The target is the co-chaperone DjlA N-terminal domain-containing protein from Archaea, or possibly one domain of it.

Target sequence: MGEIHITNLSSVSMNEGTLDTVGVFRGATTLALQDGHLDDQEMRILARLSHALRLEDGTPVRVYEDIMATRDSDPGRVITRSEAMLAYGQVLEAYCTISEPSQEAALLLSYMRAVFDINETEHREFVRSVDRHLEQVVHRNVAAQLRTTIDDAIELVTNPLQNLRIKK

Starting antibody Fv, numbered sequentially along each chain: VH: QVQLVQSGAEVKKPGSSVKVSCKASGYTFTNYDMHWVRQAPGQGLEWIGVIVPYFDFTAYNQKFKGRATITADKSTSTAYMELSSLRSEDTAVYYCARDLYGFLSFLTQLAVWGQGTLVTVSS VL: QIQLTQSPSSLSASVGDRVTITCSASSSVGYMYWYQQKPGKAPKAWIYKTSNLLSGVPSRFSGSGSGTDYTLTISSLQPEDFATYYCQQYRIFRVTFGGGTKVEIK

Backbone model:
């Protein structure tokens, strides 16, 4: 009596097909909101993700509102495997700049790895690539221009989201 | 077929702990979330918490935070719920239930239920 | 935290009657889920995403609603519909159940 037909269950979930930009960002944001607020590390990772996915201005706030109302979001642009891998690298770099990553930030990175389907070999290559990039940036003072561009993009995304942070 | 088989009934004294097991079969264990729900005699359903075995991520009803611990053993496809500092009002049937949608969906309905485990806490 | 209030808590109706059970959420939700439970048995998933019947659920059952107010309707009550019905919501890894509506056949 308690048995459920397997084929129906397998067809409604899972990372089964093409990725879209809004769906990826929504999943990450939902996970980050698990305790009801976004901390600074999560905000930084989400801002980098939004930039990497090239979300339109206002989309991050609309996605937040959709999550809180438990309504669907309109899908975004479909992304290719190679675009997903580039976005993962940028998110990983943002994570690696955190000096003491929280468990919540680590969980968010683990989610991004799952949603982009990054295996252990690929992950290690990303880590090596990020380490080389960060070493070069620290050694040669080129980072100032890159940081300014990244900070500008983060500010466009995080200013709407910062109204939702719990402050002490 | 997807099945959840729970451990047998338990009788416990106040202040002790209980650990209920839930053996899953018929599907890929790490792909679906596992929930724990209880029902006191004559009462409604009360959600305890969830584990996402893919990540070992857990979330709890605030009422049970600090007393409930949900774990999973991926090698045996078995979920566990442990409740400590038992009181008489913890007497209930405890259910495990698998989510319909899988671990990336962010929607949930409890589609497959275990048979239930009666835990009696007598003073 | 979202609370769900079911109404009525119990009802008694005749075979063939139209029965409506309501579930009100303390704040807006996007979907409502429903379960049927018979005495001594585990609950069974019944309606998902507000209006979709799970496989094997008779077509006399329907679900509707939006925002804070949701209903389960049985168009023509049958003797096998004696059960308790629960609504359920989900938000950000947290699940809440309604208090249940017991349906008795007269």

None of these antibodies was made or tested; their structures and binding effects are all computed predictions.

Put simply, heavy-chain L104P is predicted to make this binder stick to the target more tightly, and it is carried forward. In CDR-H3, leucine rests against target Y111, which proline only grazes. The binder shifts, however: heavy-chain F103 meets Y111, and heavy-chain F55 and F57 reach target L31, while F55 leaves target S110. Proline may help by shaping the loop so that other side chains fit better.

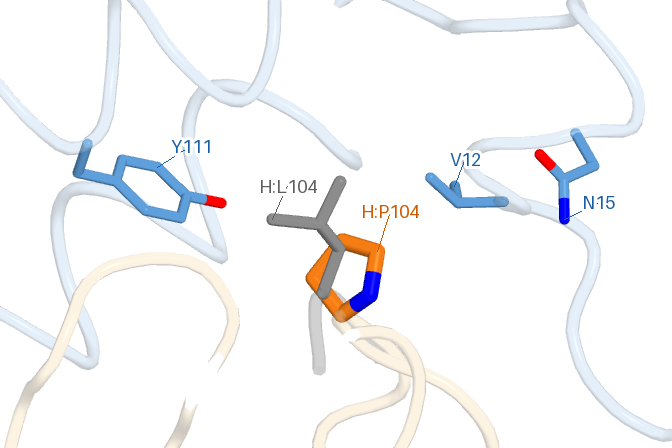
Heavy-chain L104P, with the old side chain in gray, the new one in orange, and target V12, N15 and Y111 in blue. Dashes in these pictures mark polar contacts in a single prediction; the text counts only contacts that most of the models share.

The heavy-chain D56E variant brings no clear gain or loss in predicted binding, so aspartate stays. This CDR-H2 residue only brushes target L161, and glutamate finds no lasting partner. Although the binder shifts and heavy-chain L100 meets target L9, neither acid seems to contribute much directly.

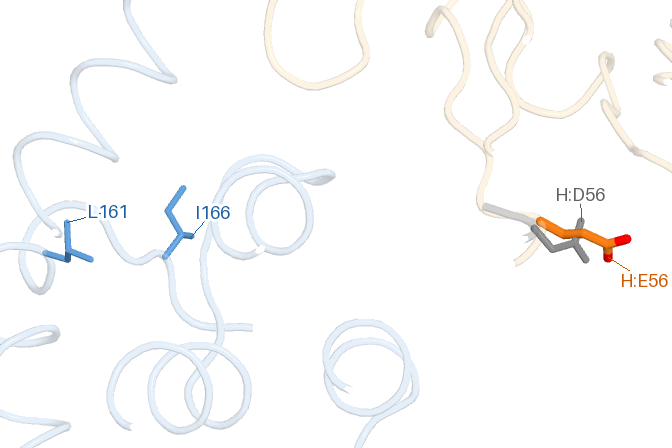
Heavy-chain D56E, with target L161 and I166.

Carrying heavy-chain S105D, the modelled complex appears far less stable than the best design so far, and the edit is dropped. This CDR-H3 serine has no consistent target contact, and the variant cannot be placed reliably, so contacts do not explain the loss. The added charge might disturb the loop or be costly to shield from water.

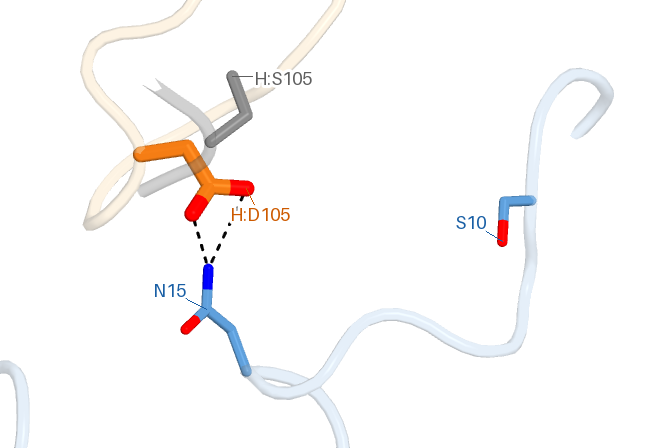
Heavy-chain S105D, with target S10 and N15.

Given light-chain R91N, binding is expected to diminish, so arginine stays. From CDR-L3, it hydrogen-bonds to the backbone of target M68 and lies against M68 and T70. The variant's placement is uncertain, but asparagine is probably too short to do both jobs.

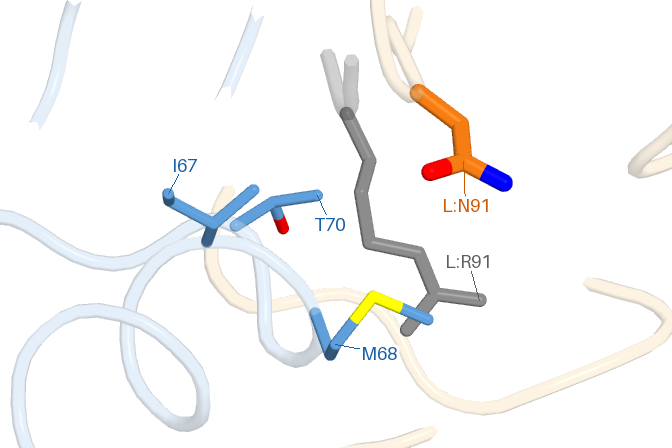
Light-chain R91N, with target I67, M68 and T70.

Variant heavy-chain T108Y shows a large gain in predicted affinity and becomes the best design so far. Neither threonine nor tyrosine at this CDR-H3 position keeps contact with the target, and the contact gained lies elsewhere, between heavy-chain L100 and target L9. That leaves the size of the gain unexplained, though the ring may brace the loop from within the antibody.

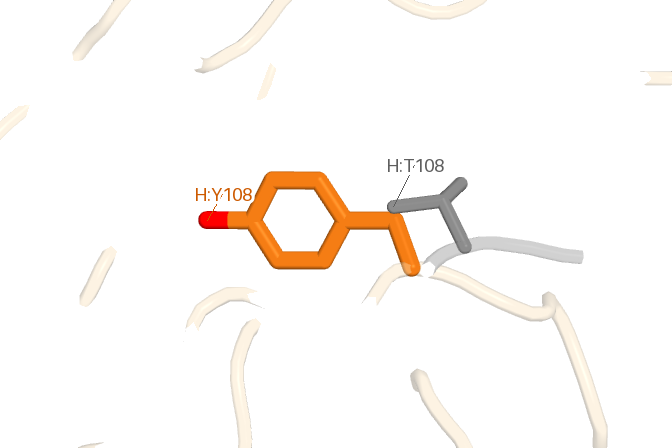
Heavy-chain T108Y, with no target residue near enough to be drawn.

Taken on its own, heavy-chain Y54A is predicted to favor binding, and it is kept. The CDR-H2 tyrosine leans on target A114, which alanine hardly reaches. In exchange, heavy-chain F55 regains target S110 and heavy-chain P104 meets target L19. Removing a bulky ring may let nearby residues settle more closely.

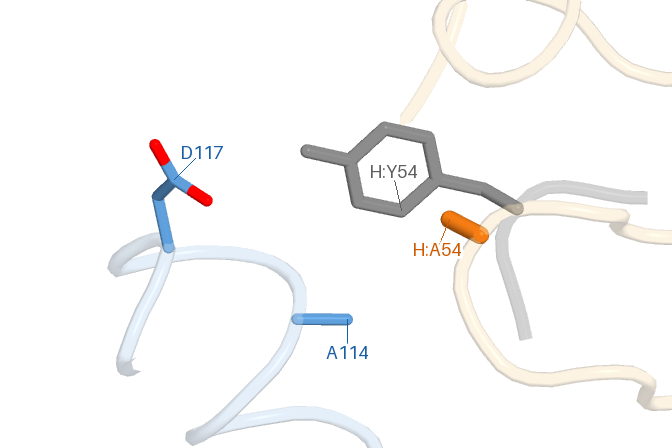
Heavy-chain Y54A, with target A114 and D117.

In short, heavy-chain P104Q is predicted to loosen the binder's hold, so proline stays. By now, proline nestles against target L19, Y111 and V115. Glutamine trades that packing for a backbone hydrogen bond to Y111. Since proline also outperformed leucine, this spot seems to favor a compact, rigid residue over a longer, flexible one.

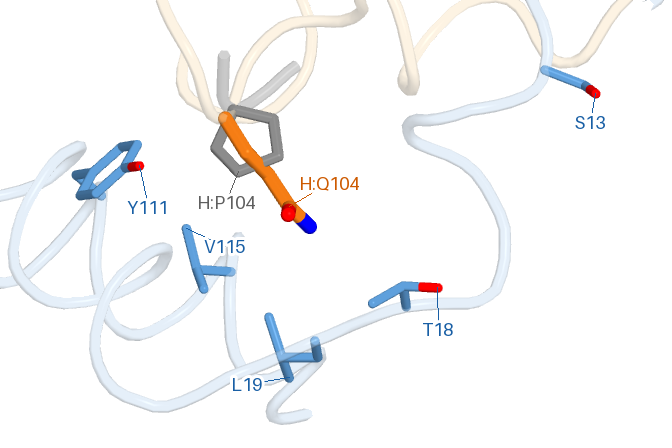
Heavy-chain P104Q, with target L19, Y111 and V115 among the residues drawn.

The heavy-chain F103I variant is one to drop, with weaker predicted binding. In CDR-H3, phenylalanine covers Y111, A114 and V115 on a target helix. Isoleucine only skims target V12 and V115, and light-chain I92 loses target Q34. Both side chains are hydrophobic, so the difference probably lies in reach and shape.

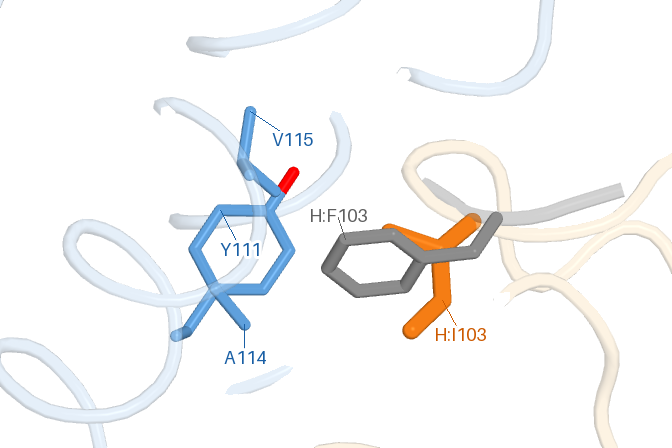
Heavy-chain F103I, with target Y111, A114 and V115.

With light-chain I92G, the computed complex looks much less stable than the best design so far, and isoleucine is retained. This CDR-L3 side chain fits against target L33, Q34 and I67, bridging helical segments. No dependable arrangement emerges for the variant, but glycine removes that nonpolar bulk and may also make the loop floppier.

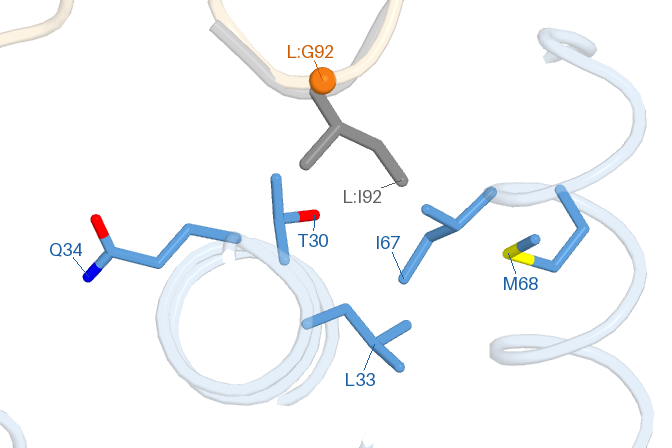
Light-chain I92G laid onto the earlier design's pose, with target L33, Q34 and I67.

Given heavy-chain T28G, expected binding is essentially unaltered, and the edit is not kept. Neither residue at this CDR-H1 position engages the target steadily. Heavy-chain P104 loses its contact with target L19, at little apparent cost.

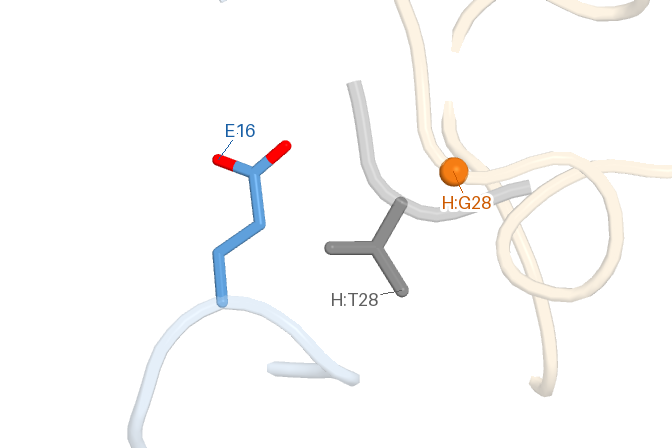
Heavy-chain T28G, with target E16.

Variant heavy-chain F106D shows a loss in predicted affinity and is set aside. The CDR-H3 ring lies against target G27, T30 and Y111, where glycine's lack of a side chain plausibly leaves it room. Aspartate forms a salt bridge with target R26 and both touches and hydrogen-bonds to T30, but the binder shifts and light-chain F93 loses target Q34. The new polar bonds apparently cannot repay the lost packing and the cost of stripping water from a charge.

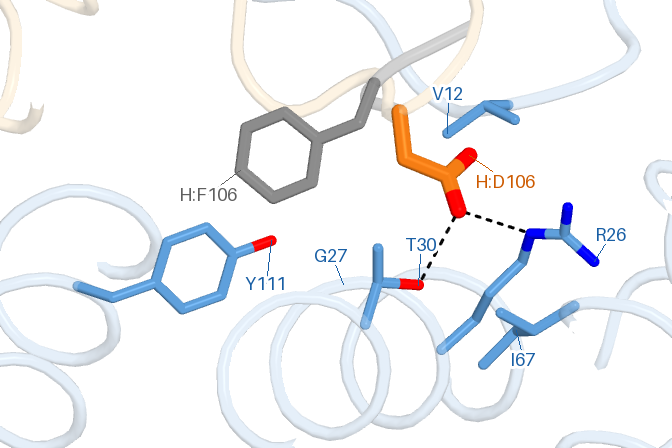
Heavy-chain F106D, with target R26, G27, T30 and Y111.

By itself, heavy-chain F103L appears roughly neutral for predicted binding, so phenylalanine stays. Of the ring's target partners, Y111, A114 and V115, leucine keeps only V115. The binder shifts, and heavy-chain P104 exchanges target Y111 for G23 and V24, which may compensate. Leucine branches farther from the backbone than isoleucine does, perhaps making it easier to accommodate here.

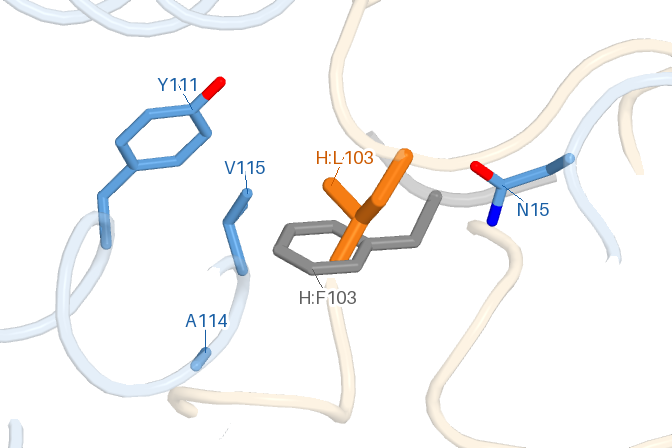
Heavy-chain F103L, with target N15, Y111, A114 and V115.

Put simply, heavy-chain F57I is predicted to make the binder stick far less tightly, and it is dropped. This CDR-H2 phenylalanine spans target L31, Q34 and L107. How the variant would sit is unclear, but a smaller, branched side chain probably cannot bridge these helices as a broad ring does.

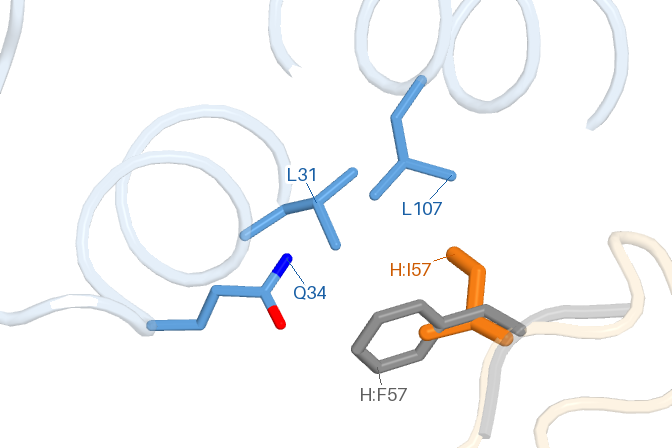
Heavy-chain F57I laid onto the earlier design's pose, with target L31, Q34 and L107.

The heavy-chain F103V variant is predicted to bind much worse and is discarded. Valine gives up the packing against target Y111, A114 and V115 and merely grazes target V12 and S13. The binder shifts, and light-chain I92 again loses target Q34. Together, the edits here suggest that branching next to the backbone is unfavorable, especially when the side chain is also short.

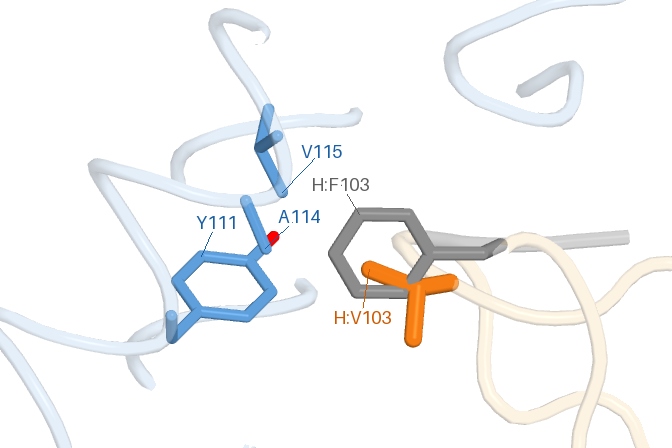
Heavy-chain F103V, with target Y111, A114 and V115.

Carrying light-chain G30S, the modelled complex appears about as stable as the best design so far, so glycine stays. The backbone hydrogen bond from this CDR-L1 position to target T70 survives. Serine also hydrogen-bonds to the backbone of target A69, through both its backbone and its side chain, and touches target R71. These added bonds may simply replace ones made with water.

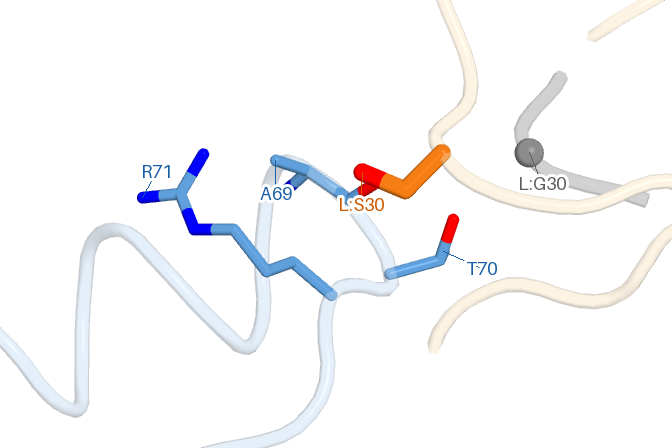
Light-chain G30S, with target A69, T70 and R71.

Given heavy-chain F55P, binding is expected to fall sharply, and phenylalanine is retained. Its ring reaches from CDR-H2 into a largely nonpolar patch formed by target L31, L107, S110, Y111 and A114. The variant has no trustworthy placement, but proline is unlikely to fill that space and may distort the loop.

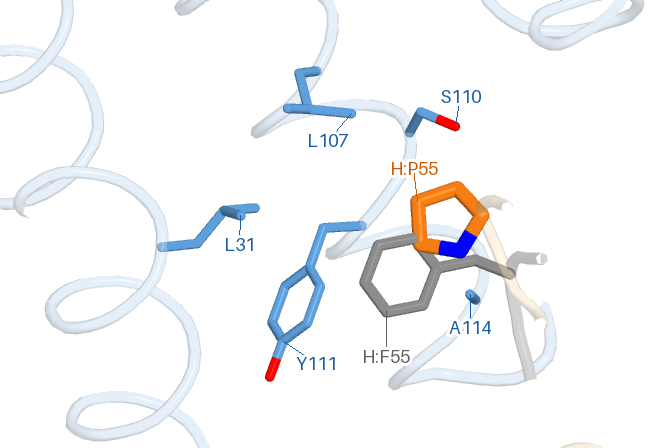
Heavy-chain F55P, with target L31, L107, S110, Y111 and A114.

The best design overall carries heavy-chain Y54A/L104P/T108Y with an unchanged light chain. It is predicted to bind far better than the starting design, and its interface is modelled with confidence.

Final sequence: VH: QVQLVQSGAEVKKPGSSVKVSCKASGYTFTNYDMHWVRQAPGQGLEWIGVIVPAFDFTAYNQKFKGRATITADKSTSTAYMELSSLRSEDTAVYYCARDLYGFPSFLYQLAVWGQGTLVTVSS VL: QIQLTQSPSSLSASVGDRVTITCSASSSVGYMYWYQQKPGKAPKAWIYKTSNLLSGVPSRFSGSGSGTDYTLTISSLQPEDFATYYCQQYRIFRVTFGGGTKVEIK

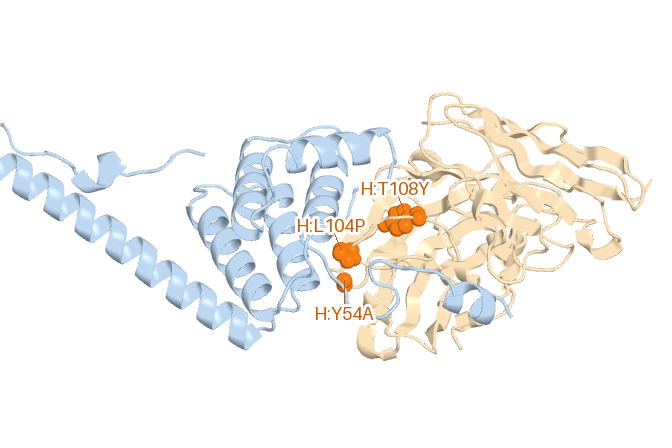
The whole final complex, with the target in pale blue, the binder in pale orange, and the side chains of heavy-chain Y54A/L104P/T108Y as orange spheres.

For this target, the predictions favor large hydrophobic side chains laid across its helices. Heavy-chain F55 and F57 cover the patch around target L31 and L107, while heavy-chain F106 covers target G27, T30 and Y111; all are best left aromatic. Heavy-chain 103, beside target V115, takes phenylalanine or leucine. On the light chain, I92 supplies nonpolar bulk against target L33, Q34 and I67, and the long R91 reaches target T70.

Around these anchors, the predictions favor a small alanine at heavy-chain 54, a rigid proline at heavy-chain 104 and tyrosine at heavy-chain 108, probably because they help position other residues. They disfavor shrinking the anchors, isoleucine or valine at heavy-chain 103, glutamine at heavy-chain 104, and aspartate at heavy-chain 105 or 106. Extra hydrogen bonds from light-chain 30 bring no clear predicted benefit, and where polar bonds replace hydrophobic packing in these variants, predicted binding falls.